Interviewer: How does a small helical protein grip a patch of loops that sets greasy side chains right beside charged ones? That is the problem posed by this site on neuroparsin from Polyphaga.

The target sequence is: MRATPILPLLFALVVTTFSYMSDARSLCTPCFTEEECDKEPEHFCMWGVARDSCNKKVCAKGPGERCGGPLGVLGQCGAGMMCYSDEICHGCSSKTFECYP

The starting design, a 67-residue minibinder, is: SLEELELIKESLERLEKLIKRFKRKIKQAKQAGDKARQQMLEQKLKILKQTYQENKRYYEKEKAKLQ

Folding the sequences together gives this model.
Amino acid sequence: MRATPILPLLFALVVTTFSYMSDARSLCTPCFTEEECDKEPEHFCMWGVARDSCNKKVCAKGPGERCGGPLGVLGQCGAGMMCYSDEICHGCSSKTFECYP
Amino acid sequence: SLEELELIKESLERLEKLIKRFKRKIKQAKQAGDKARQQMLEQKLKILKQTYQENKRYYEKEKAKLQ
Repeated sequence: MRATPILPLLFALVVTTFSYMSDARSLCTPCFTEEECDKEPEHFCMWGVARDSCNKKVCAKGPGERCGGPLGVLGQCGAGMMCYSDEICHGCSSKTFECYP
Repeated sequence: SLEELELIKESLERLEKLIKRFKRKIKQAKQAGDKARQQMLEQKLKILKQTYQENKRYYEKEKAKLQ
């Protein structure tokens, strides 16, 4: 059997994987200046402020709320909590000490 | 909006209950002579009171916009 050149096969594999991933929809509106990206949320943030995947300030998620998702689109947990693999914020808020087991 | 004000009001009510609960825990820690626990609880109570005041200021500001 003829030896297949490894470099062209690796290049072809990388190119095909990029093609499969290229159609993901943007899930956030980009910001282009420090002022736009650092704009405070217009709504009350009971659980504090976090950053979305476009680096914009958004309200953080609280105990038992949905989080994570593709590219973090469902949001980030507030301080003191973690987004587990079930896509729920677990732990206790460092602002209120309210918890979700 | 009125919906946002209701959510903030519910948060303030929960914080009031938590503040009362932490005050009771501090009294119990004092009676037990547990100074480390007392100090930890007092730090948390300070944070709870700060959160309450921040949320109350926001509530009053938003309420004024609707009047």

Designer: It uses two helices to reach two stretches of the target, one around Phe44 and Met46, the other from Lys95 to Glu98. All structures and binding changes here come from computer prediction, with nothing measured at the bench.

Interviewer: The first step is K44Q. What happens?

Designer: The variant is a poorer predicted binder. The binder's Lys44, on helix 2, rests against the target's Phe97, and with glutamine there is no reliably modelled complex. Lysine's long, charge-tipped chain may suit the ring better.

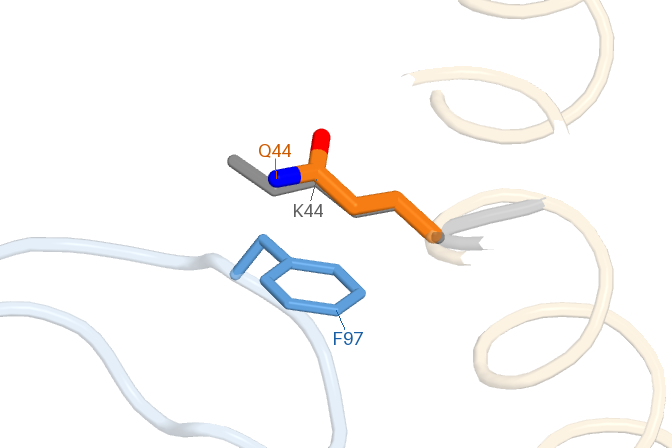
K44Q, overlaid on the earlier pose near target Phe97, with the old side chain gray, the new one orange and target residues blue. Here and below, any dashes link polar atoms that lie close in one sampled model; the description keeps to bonds found in a majority of the models.

Interviewer: And L48H, on the same helix?

Designer: It is predicted to be damaging. Leu48 nestles against the target's Thr96 and Phe97, whereas histidine leaves the placement uncertain. A polar ring is probably a poor substitute for a hydrocarbon there.

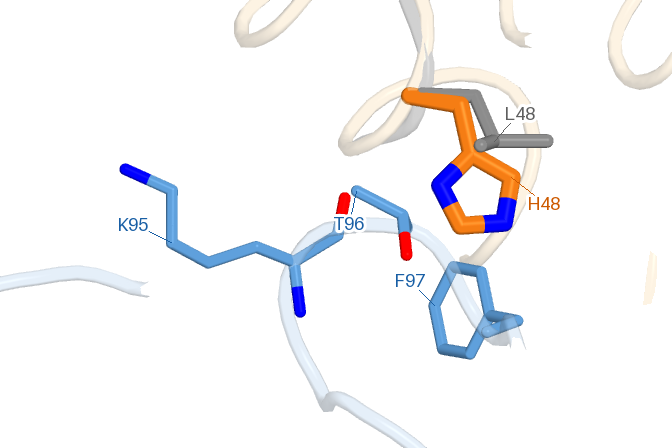
L48H, overlaid on the earlier pose, with target Lys95, Thr96 and Phe97.

Interviewer: What about Y58V?

Designer: That gives a poorer predicted binder. Tyr58, on helix 2, touches the target's Phe44 and hydrogen-bonds to its backbone. The valine variant has no dependable pose, perhaps because this short, branched side chain lacks reach or polarity.

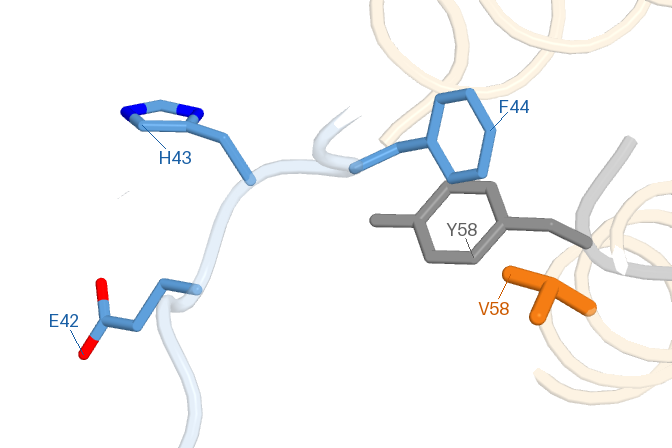
Y58V beside target Glu42, His43 and Phe44.

Interviewer: How does L48E fare?

Designer: The prediction is that it is damaging. Leucine's fit against the target's Thr96 and Phe97 gives way to an unsettled complex. Taken with histidine, glutamate suggests that this spot prefers a nonpolar side chain.

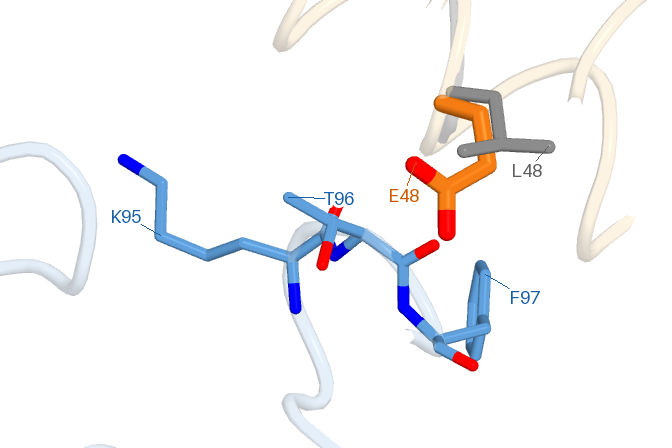
L48E, overlaid on the earlier pose, with target Lys95, Thr96 and Phe97.

Interviewer: What does K44R do?

Designer: It makes a poorer predicted binder. Arginine keeps the charge of the lysine that lay against the target's Phe97, yet yields no trustworthy pose. Shape presumably matters, since arginine ends in a broad, flat group.

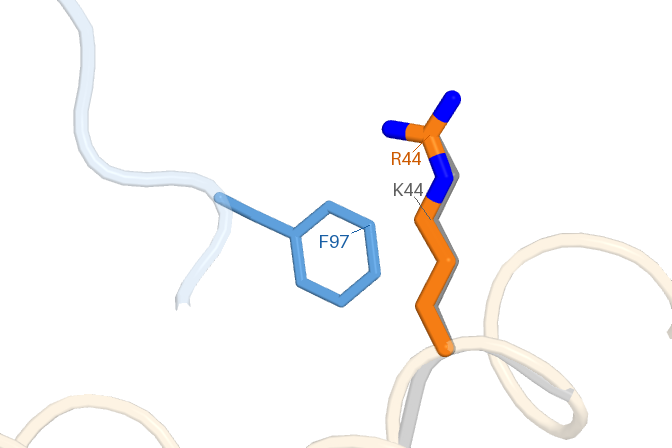
K44R near target Phe97.

Interviewer: And R14K, on helix 1?

Designer: This mutation is predicted to be damaging. Arg14 forms a salt bridge with the target's Glu98, and with lysine the binder cannot be placed reliably. Arginine's extra reach and multiple hydrogen-bond donors may suit that carboxylate.

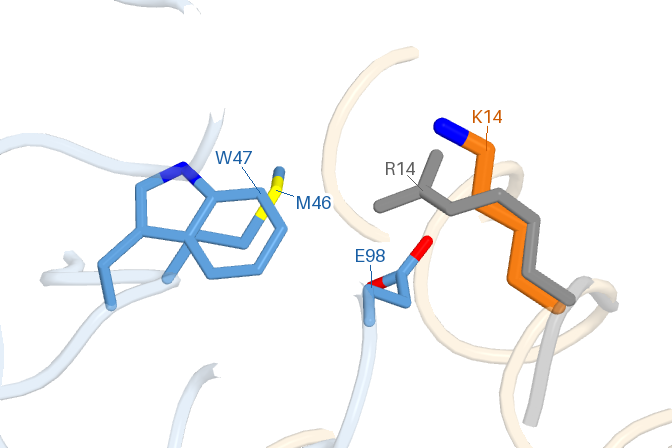
R14K with target Met46, Trp47 and Glu98.

Interviewer: What comes of K44R/E54A?

Designer: A poorer predicted binder, with an uncertain pose. The pair alters the contact with the target's Phe97 and removes the acid through which Glu54, on helix 2, pairs with the target's Lys95. K44R is unfavorable alone, so alanine's share is unclear.

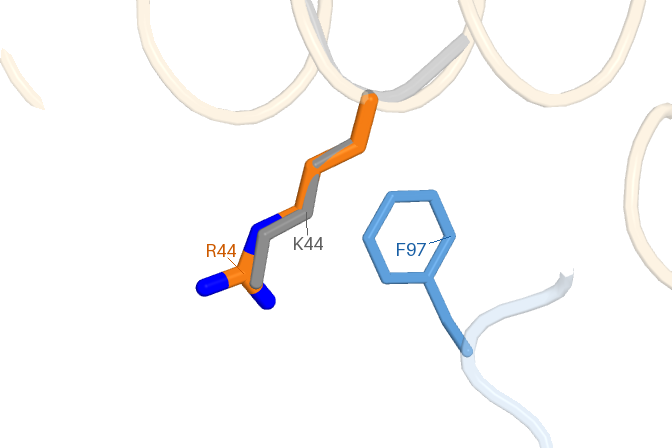
K44R from the double mutant, overlaid on the earlier pose near target Phe97.

Interviewer: What about E4Q?

Designer: It is predicted to be advantageous, and the variant becomes the current lead. Glu4, early in helix 1, touches the target's Phe44 and hydrogen-bonds to its backbone. Gln4 instead bonds to the target's His43. A neutral amide can both donate and accept hydrogen bonds, which may help along this loop.

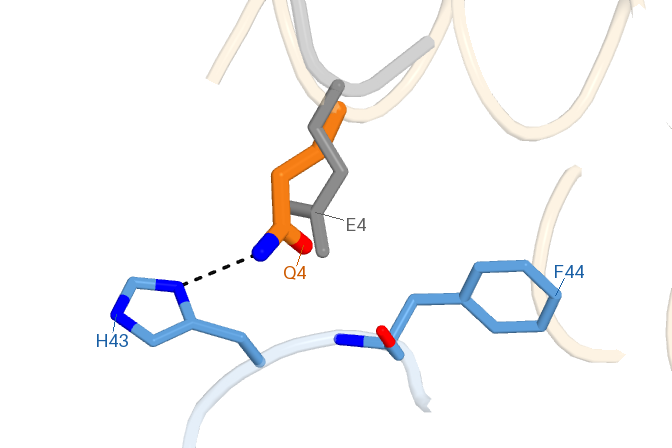
E4Q beside target His43 and Phe44.

Interviewer: With Gln4 in place, how does R14Q do?

Designer: It is a much poorer predicted binder than the current lead. Glutamine cannot form Arg14's salt bridge to the target's Glu98, and no convincing pose emerges. Given the lysine result, arginine's charge and geometry may both count.

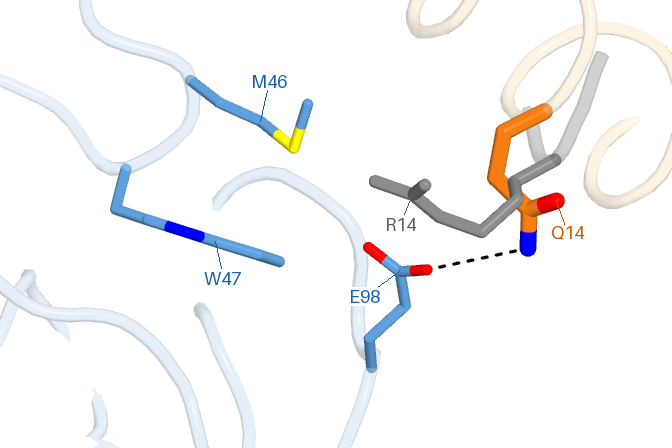
R14Q with target Met46, Trp47 and Glu98.

Interviewer: And L18W?

Designer: Severely damaging, according to the prediction. Leu18, on helix 1, lies against the target's Glu98, while tryptophan leaves the arrangement in doubt. Its large, rigid ring may not fit a space that suits leucine's shape.

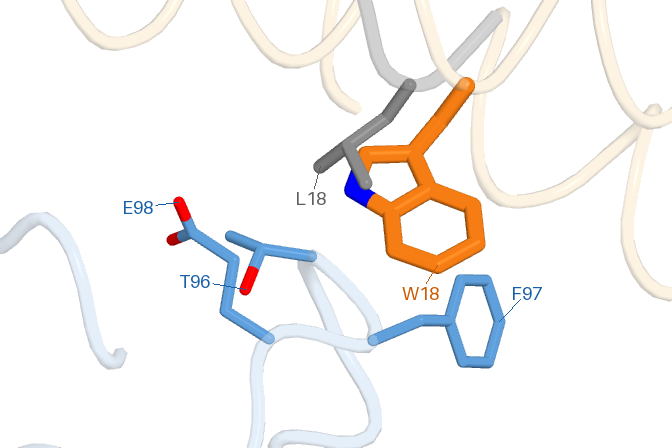
L18W with target Thr96, Phe97 and Glu98.

Interviewer: What happens with E54R?

Designer: The result is a far poorer predicted binder, lacking a reliable pose. The mutation replaces the acidic partner of the target's Lys95 with a positive charge, probably turning attraction into repulsion.

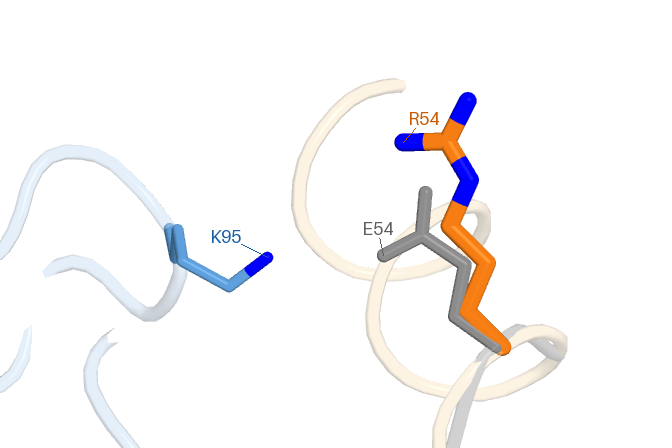
E54R, overlaid on the earlier pose near target Lys95.

Interviewer: How about Q4V?

Designer: It is predicted to be highly damaging. Valine's side chain cannot reproduce Gln4's hydrogen bond to the target's His43, and the complex becomes uncertain. Lost length or lost polarity could be responsible.

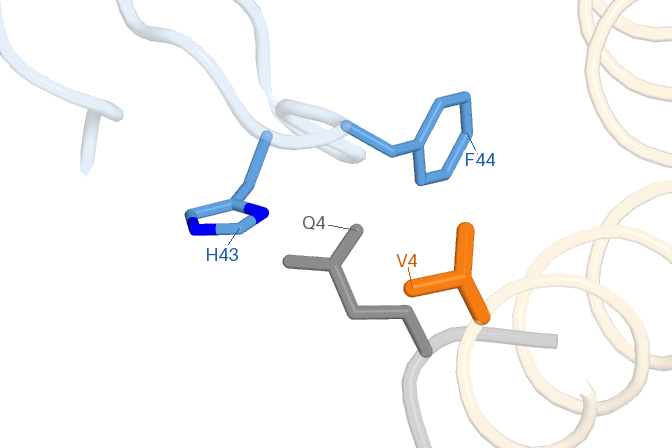
Q4V beside target His43 and Phe44.

Interviewer: And L18I?

Designer: That variant is a much poorer predicted binder. Ile18 still touches the target's Glu98, as leucine does. Elsewhere, the binder's Leu15 gains contact with the target's Met46, while its Ile8 loses the target's Phe44. Branching nearer the backbone may shift helix 1, though these contacts hardly explain so large a drop.

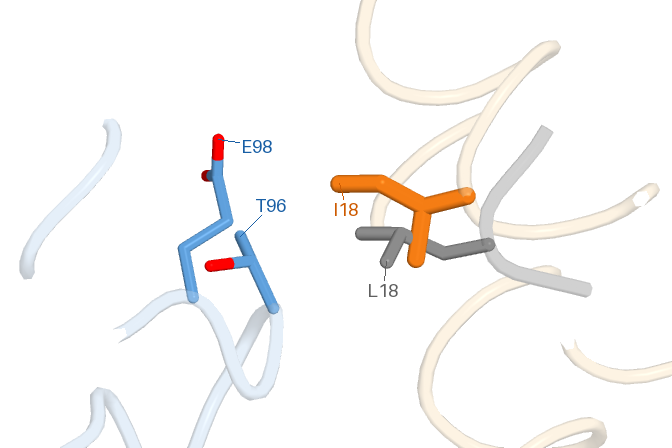
L18I with target Thr96 and Glu98.

Interviewer: What does Q4I give?

Designer: A far poorer predicted binder. Like valine, isoleucine offers no side-chain hydrogen bond to the target's His43 and produces no dependable pose. Both glutamate and glutamine make hydrogen bonds here, so a polar, unbranched chain seems preferred.

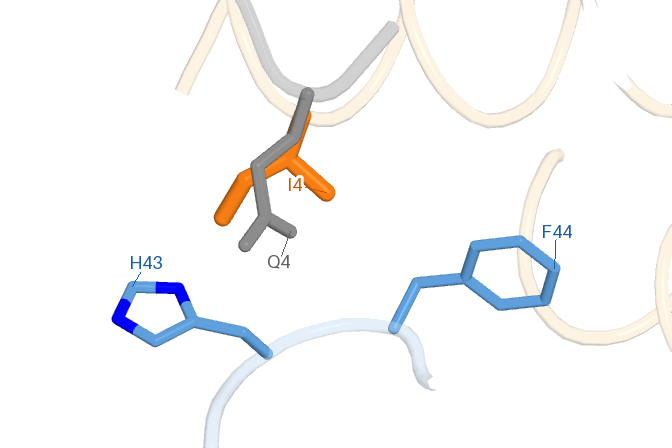
Q4I beside target His43 and Phe44.

Interviewer: How does L7M/N55H turn out?

Designer: The pair is predicted to be advantageous, and both mutations join the current lead. On helix 1, Leu7 only grazes the target's Met46, whereas Met7 settles against it. On helix 2, His55 keeps Asn55's contact with the target's Phe44 and also reaches Met46. A flexible chain and a ring plausibly cover this hydrophobic patch more fully, but neither mutation can be credited alone.

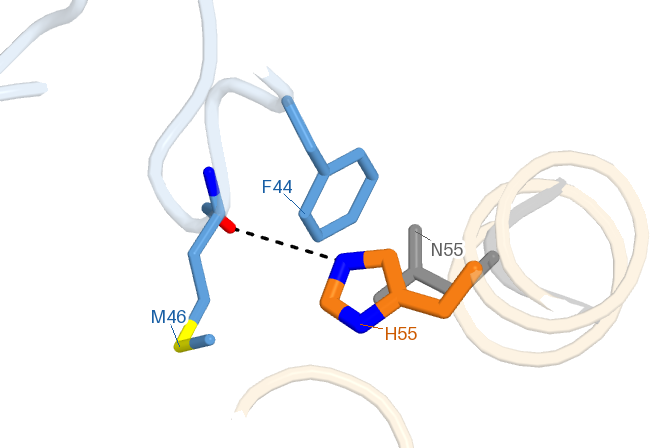
N55H from the double mutant, with target Phe44 and Met46.

Interviewer: What about Y58N?

Designer: It yields a better predicted binder and is carried forward. In the current lead, Tyr58 touches the target's Phe44 without its original hydrogen bond. Asn58 keeps that contact, while the binder's Gln4 gains packing against the target's His43 and its Glu54 against Phe44. A compact polar residue may let the neighbors close in. Valine's earlier showing, albeit in a different background, suggests that smallness is not enough.

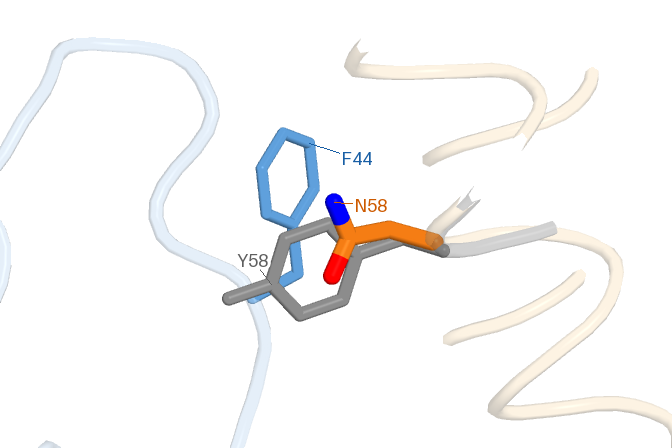
Y58N beside target Phe44.

Interviewer: And L15M/N58K?

Designer: Together they are predicted to be damaging, so the current lead stands. Leu15, on helix 1, sits against the target's Thr96, which Met15 only brushes. Lys58 still meets the target's Phe44, but the packing that Gln4 and Glu54 just gained disappears. The fit appears looser, and either mutation could be the cause.

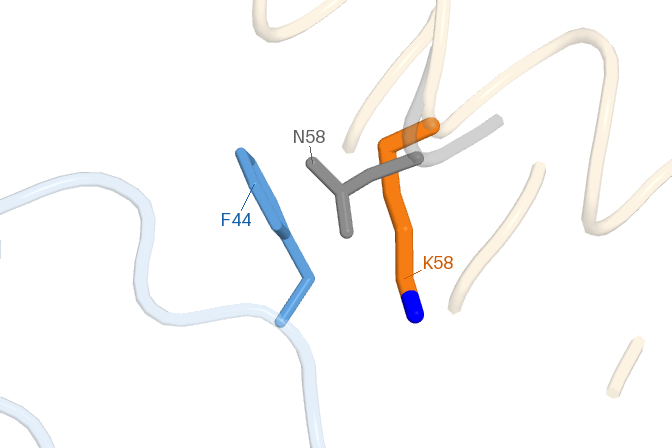
N58K from the double mutant, beside target Phe44.

Interviewer: Which design is best overall?

Designer: The one carrying E4Q/L7M/N55H/Y58N. It is a far better predicted binder than the start, and its interface is modelled with confidence.

Its sequence is: SLEQLEMIKESLERLEKLIKRFKRKIKQAKQAGDKARQQMLEQKLKILKQTYQEHKRNYEKEKAKLQ

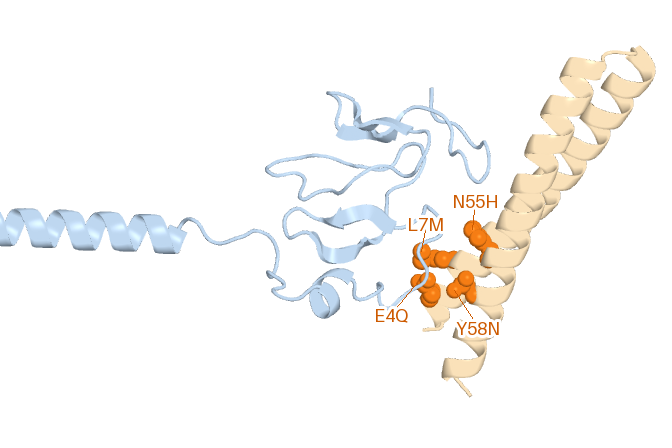
The final complex, with the target pale blue, the binder pale orange and side chains that differ from the start as orange spheres.

Interviewer: So what does this target want from a binder?

Designer: The predictions favor close coverage of the target's Phe44 by the binder's Ile8, Glu54, His55 and Asn58, and of its Met46 by Met7 and His55. They favor a neutral hydrogen-bonding residue at binder position 4, where glutamine ends up touching the target's His43 and bonding to the Phe44 backbone.

Along the target's other stretch, they favor keeping both salt bridges, from the binder's Arg14 to Glu98 and from its Glu54 to Lys95. Between and around those, the binder's Leu15, Leu18, Phe22, Lys44, Ile47 and Leu48 supply packing, and its Thr51 hydrogen-bonds to the target's Lys95 backbone.

On the binder, the predictions argue against branched hydrocarbons at position 4, valine at 58, polar residues at 48 and a reversed charge at 54. Even seemingly mild swaps of Arg14, Leu18 or Lys44 are disfavored, suggesting that this site cares about exact shape as well as chemical class.